# Reading an interface: a minibinder and a Zn-ribbon protein

Our target was a DUF2116 family Zn-ribbon domain-containing protein from Bacteroidota.

Target sequence: MEVRKCPVCENELRGRTDKKFCNPSCKSAFHYNAMLEQGQSFYARVDRHLKKNRQLLKKYNKAGKSTVRAAVLIEEGFNPKFFTHYWKNNEGSVYLFVYEFGFLSRMANGKKKYILITWQHYMEKN

Starting minibinder: QFVFLFHGRLIILVQILEEREDGNVVTVDLYVLAFDRRRRPVANGTLRVEVRKNRNGEYDEQEVLAAIMQRAEDFFRSYFDFLRRHQ

In silico complex, binder last:
């Protein structure tokens, strides 16, 4: 009779049969070690995501400010979890940037949309 | 899991470990891992951030990401100042 064990700490897993890790720390350590074992691919994967995201944001950023349905960007490969920095406007809204192109999610008429903007020099000042 | 490039020098990986709710405030525990350009881990740790729920009773992921980036800036500020002085 086999005892299910956590792949990180090797303690017995108790509870639900779909549980894979004892706790969140073990889960994080597992993913950290997996990324280290990937070696060169981690940096290249991040770079690929950022390049793709920048290309898509540039494509849909017409005339310096535009709005696009999130589904359109996501379908074409945009991954909003990869970005380089943020900027908060005077009203407290947070724009995420992929280099010079920024995006902000909003709901409009029941659909998720991205408001796209371009980096301006004044945003460099805190 | 979120990934960002901090000040053009570090790749920051963030994982949400746990979310807890107390009224209108959500406390989020995070694991943070920083890599340098040679893909060596140079720092890790856990952070706790508090985020206020929106009108729908949910928290905004972009607010969490901004809070993480602010905490990363504060945490790494002395490291970047050190690098600047020893150029």
């Amino acid at each position: 009779m086999e005892v299910r064990k956590c792949p990180v700490c090797e303690n017995e897993l108790r509870g639900r049969t779909d549980k894979k890790f004892c706790n969140p720390s073990c889960k994080s350590a597992f993913h950290y070690n997996a990324m280290l074992e990937q070696g060169q691919s981690f940096y290249a994967r991040v770079d690929r995501h950022l390049k793709k995201n920048r290309q898509l944001l540039k494509k849909y950023n017409k005339a310096g400010k535009s709005t696009v349905r999130a589904a359109v960007l996501i379908e074409e490969g945009f991954n909003p979890k990869f970005f380089t920095h943020y900027w908060k406007n005077n009203e407290g809204s947070v724009y995420l940037f992929v280099y010079e192109f920024g995006f902000l999610s909003r709901m409009a008429n029941g659909k998720k949309k991205y408001i796209l903007i371009t980096w301006q020099h004044y945003m460099e000042k805190n | 899991q979120f990934v960002f490039l901090f000040h053009g020098r570090l790749i920051i990986l963030v994982q949400i470990l746990e979310e807890r709710e107390d009224g209108n405030v959500v406390t989020v525990d995070l694991y943070v891992l920083a890599f340098d350009r040679r893909r060596r881990p140079v720092a890790n740790g856990t952070l706790r951030v508090e985020v206020r729920k929106n009108r729908n009773g949910e928290y905004d992921e972009q607010e969490v990401l901004a809070a993480i980036m602010q905490r990363a800036e504060d945490f790494f500020r002395s490291y970047f100042d050190f690098l600047r002085r020893h150029q």

Every structure and every verdict on binding here came from computation, with no experimental measurement behind it.

## 1. V3I+F4L

The first mutant, V3I+F4L in the binder's first strand, left predicted binding about the same. The starting design could not be placed reliably on the target. In the mutant, binder Ile3 rested on target Phe83 and binder Leu4 on target Leu50, but these plausible hydrophobic pairings brought no clear advantage. The starting sequence remained our working design, the one on which the next mutant was built.

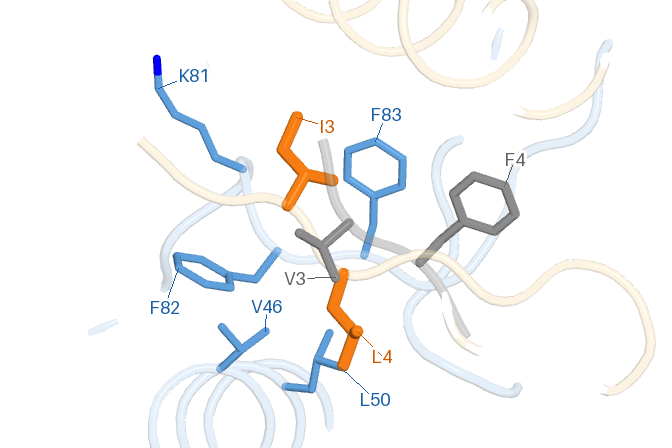
V3I+F4L, with old side chains in gray, new ones in orange, and target Val46, Leu50, Lys81, Phe82 and Phe83 in blue. Only one of the repeated predictions is pictured each time, with dashes for its possible hydrogen bonds; a bond that most other predictions lack is treated as absent in the text.

## 2. L33V+R39E

L33V+R39E also scored level with the start and was set aside. It shortened a side chain in the binder's third strand and reversed a charge in a loop. With no dependable model of the complex before or after, we had no contacts to interpret.

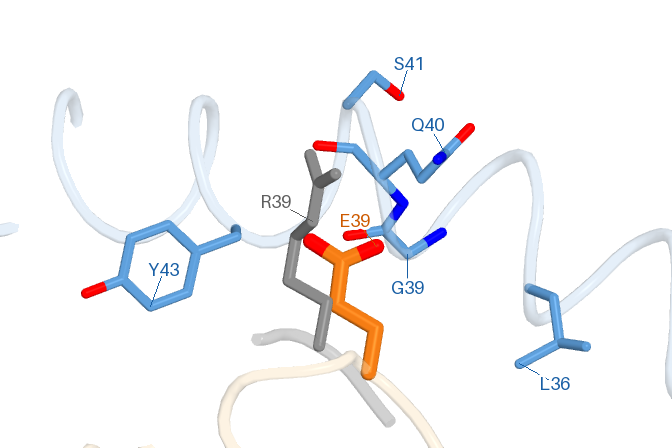
R39E, shown with target Leu36, Gln40, Ser41 and Tyr43.

## 3. L5V+A66V

With L5V+A66V there was neither a predicted gain nor a loss. The binder's first strand gave up a little bulk and its helix acquired some, yet its position on the target remained uncertain. Neither substitution was kept.

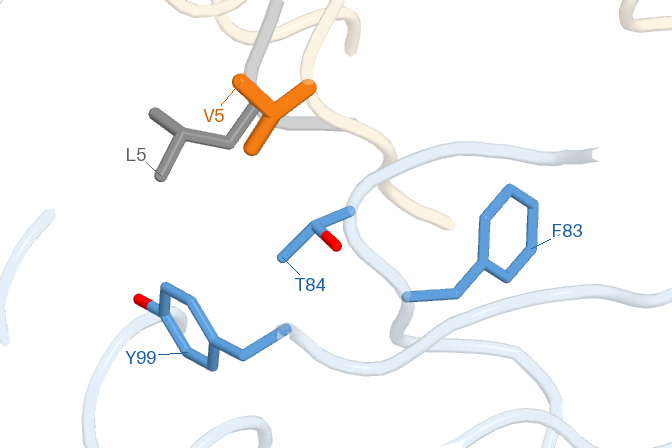
L5V beside target Phe83, Thr84 and Tyr99.

## 4. L5M+Q62F

L5M+Q62F was predicted to bind more tightly and became the working design. Now we had a credible complex to look at. On the binder's helix, Phe62 nestled against target Val94, Leu96, Phe103, Leu104 and Ser105, a mostly nonpolar patch of strands well suited to an aromatic ring. In the binder's first strand, Met5 lay against target Thr84, their backbones joined by a hydrogen bond. It was tempting to credit the ring, but the substitutions arrived together and their shares could not be separated.

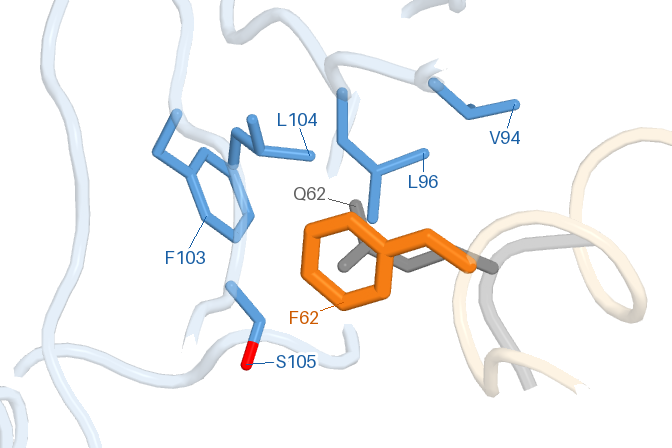
Q62F with target Val94, Leu96, Phe103, Leu104 and Ser105.

## 5. R9Q

R9Q made no real difference to the prediction and was dropped. Neither arginine nor glutamine at this binder loop position held a lasting contact with the target, which probably explained why the positive charge was dispensable.

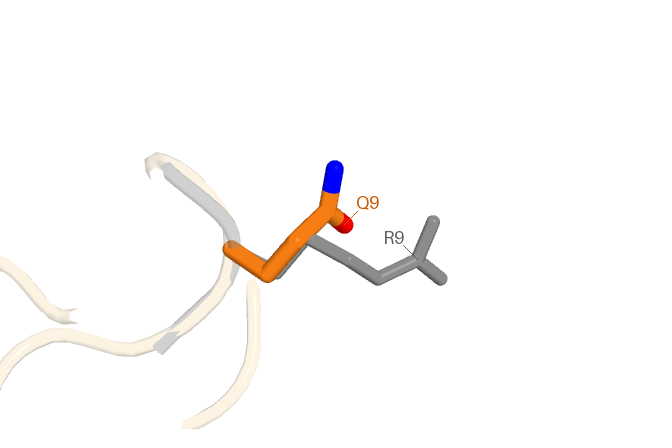
R9Q, with no target residue near enough to draw.

## 6. A66L+M69E

A66L+M69E, both in the binder's helix, produced a large predicted loss and was discarded. Binder Ala66 had fitted against target Tyr86 and Val94, and binder Met69 against target Phe83 and Tyr86. Afterwards the complex could no longer be modelled with confidence. Leucine may have crowded a space sized for alanine, or glutamate may have brought a charge against aromatic rings that could not compensate it, or both.

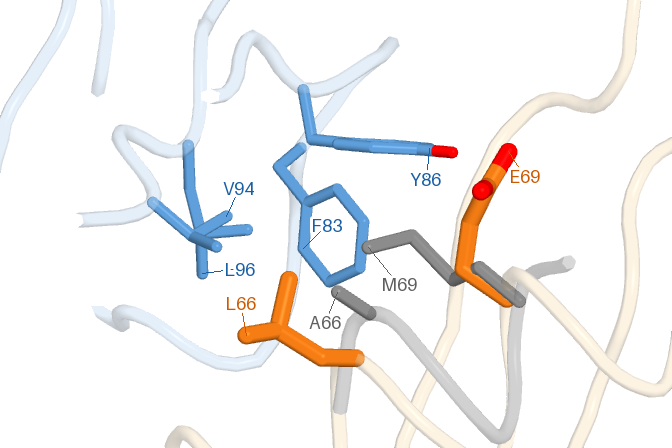
A66L+M69E alongside target Phe83, Tyr86, Val94 and Leu96.

## 7. E63Q

E63Q gave a better predicted binder and was carried forward. Glu63, on the binder's helix, had only grazed target Gly92 and Val94. Glutamine made a hydrogen bond to the backbone of that glycine and settled against the valine. Here a single substitution earned the credit, and the likely chemistry was simple: an amide can donate a hydrogen bond to a backbone carbonyl, which a charged carboxylate of nearly the same shape cannot.

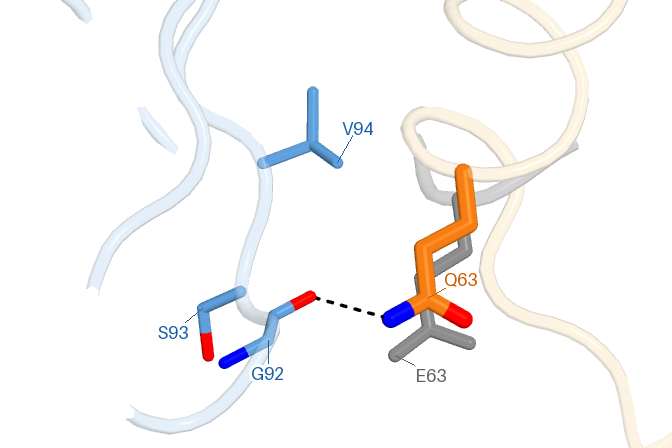
E63Q next to target Gly92, Ser93 and Val94.

## 8. I11L+F62Q

I11L+F62Q was expected to be a far weaker binder and went no further. Binder Gln62 formed hydrogen bonds to the backbones of target Val94, Phe103 and Ser105, but no longer packed against the last two as the ring had. In the binder's second strand, Leu11 kept target Tyr43 and let go of Val46. The whole binder shifted, and its Val3 lost backbone pairing with target Lys81 and Phe83. The likely lesson was that new hydrogen bonds were poor payment for nonpolar burial, although I11L could have contributed.

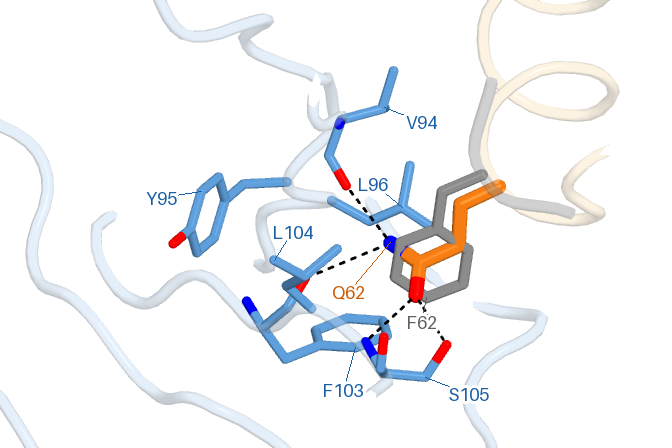
F62Q among target Val94, Leu96, Phe103, Leu104 and Ser105.

## 9. F2Q+E61P

F2Q+E61P was far inferior by the score, so the working design stood. Phe2 in the binder's first strand had leaned on target Lys81 and Phe83, while Glu61 in its helix had a hydrogen bond to target Ser105 and a salt bridge with target Lys112. The mutant had no trustworthy placement at all. Losing the ring or the charge could have been responsible, as could the constraint that proline puts on a backbone.

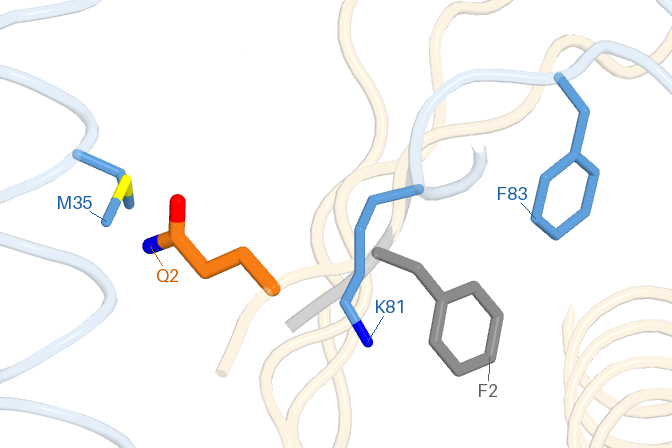
F2Q with target Met35, Lys81 and Phe83.

## 10. A34L+R39S

A34L+R39S brought a large predicted gain, and both substitutions joined the working design. In the binder's loop, Arg39 had lain against target Tyr43. The much smaller serine hydrogen-bonded to that residue's backbone and touched target Gln40. Elsewhere, the backbone of binder Arg9 bonded to target Tyr43, binder Ile11 reached target Phe42, and binder Met69 reached target His85.

Perhaps serine let the loop sit closer. Position 34, in the binder's third strand, had no persistent target contact either way, but leucine might have helped from within the fold.

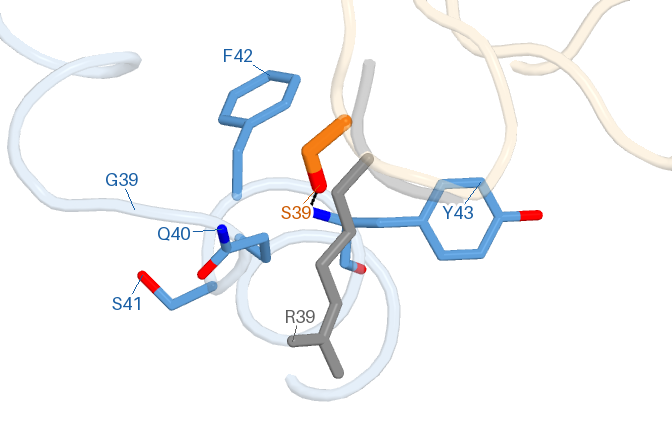
R39S and the target stretch from Gly39 to Tyr43.

## 11. I11V

Predicted binding held steady with I11V, which was not adopted. Valine in the binder's second strand met target Phe42, Tyr43 and Val46 just as isoleucine had. Both are branched, nonpolar and comfortable in strands, and the extra carbon apparently mattered little.

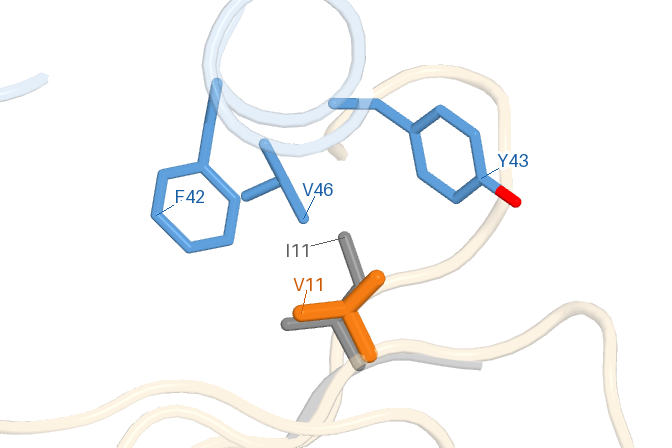
I11V beside target Phe42, Tyr43 and Val46.

## 12. F2Y

F2Y scored on a par with the working design and was left behind. The binder's ring still lay on target Lys81 and Phe83, so the added hydroxyl seemed tolerated. Binder Leu13 and Leu33 picked up target Met35, and binder Tyr31 picked up target Tyr32, but the extra packing did not translate into a predicted gain.

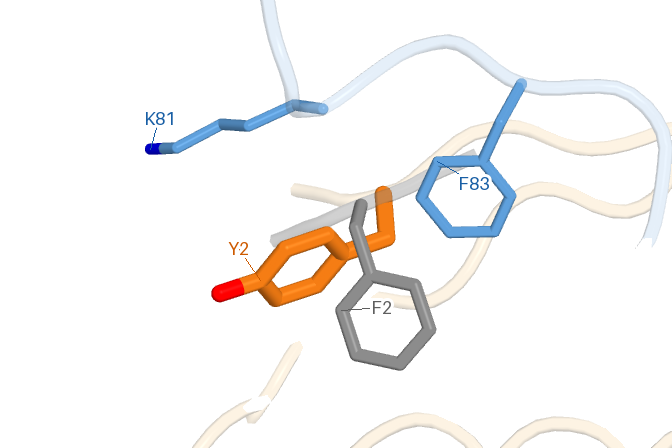
F2Y alongside target Lys81 and Phe83.

## 13. M69L

M69L was predicted to bind more weakly and was rejected. Leucine on the binder's helix retained target Phe83 and Tyr86 but lost His85. Binder Gln63 also slipped off target Val94, and new contacts from binder Glu61 to target Ser105 and binder Leu65 to target Leu96 did not make up the difference. Being hydrophobic was evidently not enough here: the shorter, branched leucine probably lacked methionine's reach across this aromatic surface.

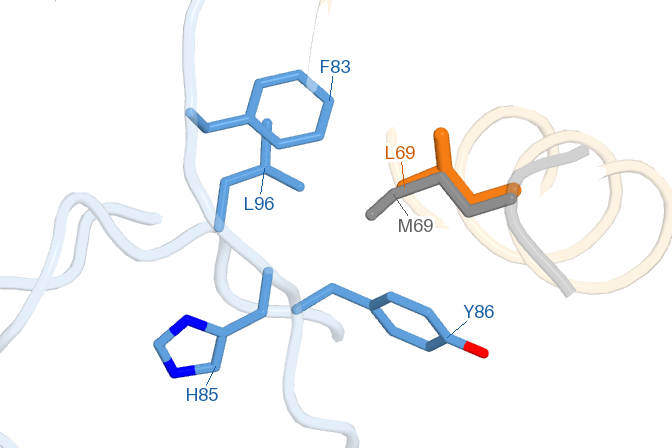
M69L with target Phe83, His85, Tyr86 and Leu96.

## 14. D60E

D60E left the score essentially where it was, and the working design unchanged. Asp60, in a binder loop, had only brushed target Arg106, and the longer glutamate found no stable partner. Binder Gln63 again lost its packing on target Val94, which suggested that this contact alone did not explain the previous mutant's decline.

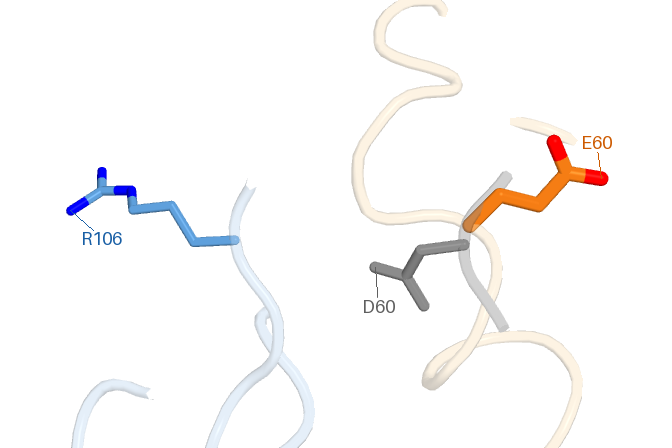
D60E shown with target Arg106.

## 15. L13M+D36E

L13M+D36E was a poorer predicted binder and was not retained. In the binder's second strand, Met13 lay more fully against target Phe42 than leucine had. In the loop, however, binder Glu36 lost aspartate's faint contact with target Tyr43, and binder Ser39 lost its hydrogen bond to that tyrosine's backbone. A disturbed loop may have outweighed the added packing, though neither substitution was tested alone.

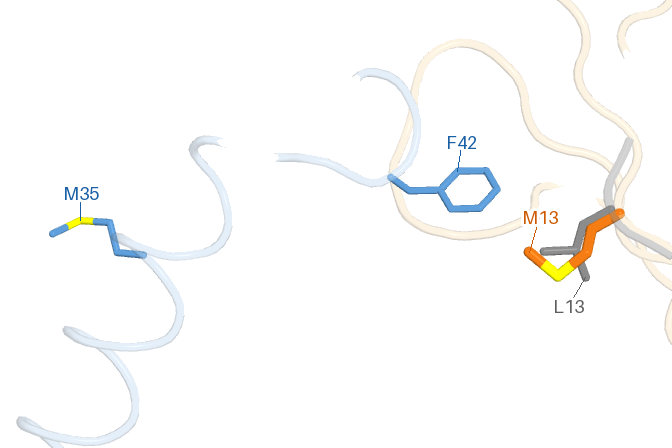
L13M near target Met35 and Phe42.

## 16. F35Y

F35Y was expected to bind about as well as the working design, which stayed in place. Either ring in the binder's third strand rested on target Phe42. Binder Ser39 added packing and a hydrogen bond to the backbone of that same target residue, without an appreciable predicted benefit.

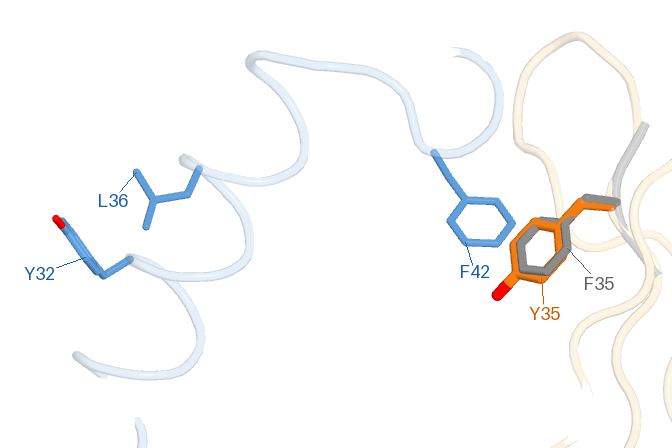
F35Y with target Tyr32, Leu36 and Phe42.

## 17. I11L+P41Y

I11L+P41Y came out even by the score and was passed over. Binder Leu11 covered target Phe42, Tyr43 and Val46, while binder loop position 41 made no consistent contact as proline or tyrosine. Binder Ser39 gained a hydrogen bond to the backbone of target Phe42, and binder Met5 lost touch with target Leu50. Seeing I11L tolerated here pointed toward F62Q as the trouble in mutant 8, although the surrounding sequence had since changed.

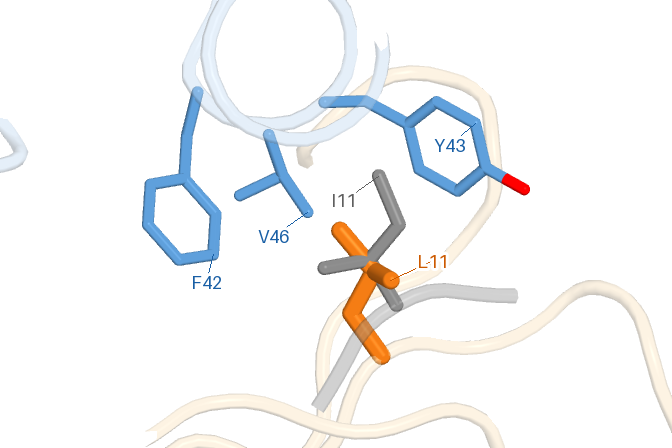
I11L next to target Phe42, Tyr43 and Val46.

## 18. F6K+M69H

F6K+M69H was superior by the score and became the working design. Phe6 in the binder's first strand had made no sustained contact. Lysine laid its long side chain along target Tyr43 and Leu50 and formed a salt bridge with target Asp47. On the helix, binder His69 preserved the packing on target Phe83, His85 and Tyr86 and added a hydrogen bond to the backbone of target Thr84.

The binder also shifted: its Phe2 left target Lys81 and Phe83, its Val3 moved from target Val46 to Phe83, and its Phe4 gained target Phe42 and Val46. Each new side chain paired packing with a polar interaction, so either or both could have helped.

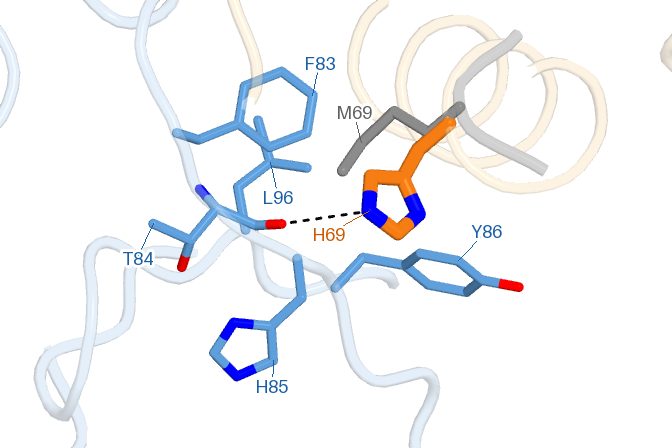
M69H among target Phe83, Thr84, His85, Tyr86 and Leu96.

## 19. Q1D+R9D

Q1D+R9D, both in binder loops, had no clear effect on predicted binding and was not kept. Binder Asp1 turned a hydrogen bond with target Lys81 into a salt bridge, but binder Glu61 lost its own bridge to that lysine, perhaps an even trade. Binder residue 9 still bonded to target Tyr43 through its backbone, which plausibly made the charge reversal harmless.

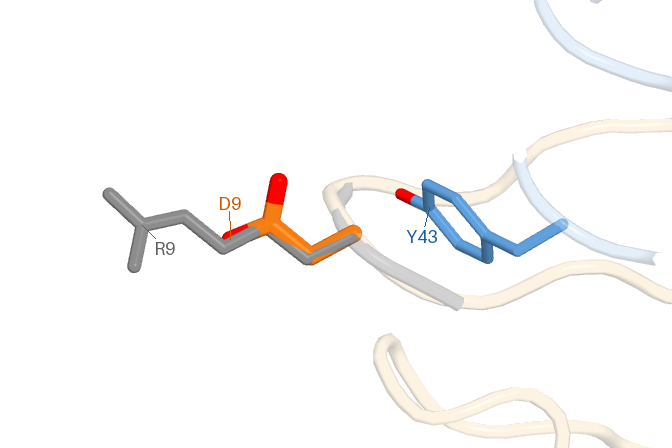
R9D beside target Tyr43.

## What the predictions favored

The best design overall was mutant 18, carrying L5M+F6K+A34L+R39S+Q62F+E63Q+M69H. It had a confidently modelled interface and was predicted to bind far more tightly than the start.

Final sequence: QFVFMKHGRLIILVQILEEREDGNVVTVDLYVLLFDRRSRPVANGTLRVEVRKNRNGEYDEFQVLAAIHQRAEDFFRSYFDFLRRHQ

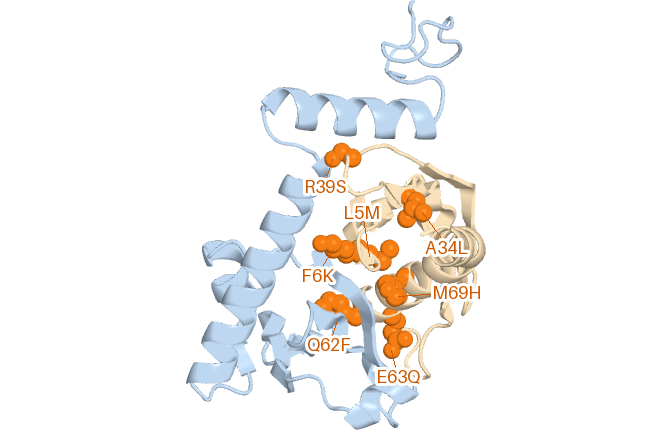
The whole final complex, with the target in pale blue, the binder in pale orange, and side chains that differ from the start as orange spheres.

So what did this target want? Along the binder's helix, the predictions favored an aromatic ring at 62 for the patch around target Val94, Leu96 and Phe103, and an amide at 63 for the backbone of target Gly92. Binder position 66 stayed small against target Tyr86 and Val94. Position 69 suited a side chain that could span target Phe83, His85 and Tyr86, as methionine and histidine did. Of the retained substitutions, only E63Q was tested alone.

On the binder's strands, the favored arrangement put nonpolar side chains at 4, 11, 13 and 35 around target Phe42, with some latitude at 11 and 35. Binder Phe4 also paired its backbone with target Lys81 and Phe83, and binder Lys6 met target Asp47. In the binder's loop, a small hydrogen-bonding serine at 39 reached the backbone of target Phe42 and Tyr43.

As for what to avoid, the predictions argued directly against leucine at binder position 69. They also disfavored A66L+M69E, I11L+F62Q, F2Q+E61P and, less severely, L13M+D36E, though the blame within each pair remained uncertain. Overall, they favored keeping the target's nonpolar patches covered by side chains of fitting shape, and adding polar interactions where that packing survived.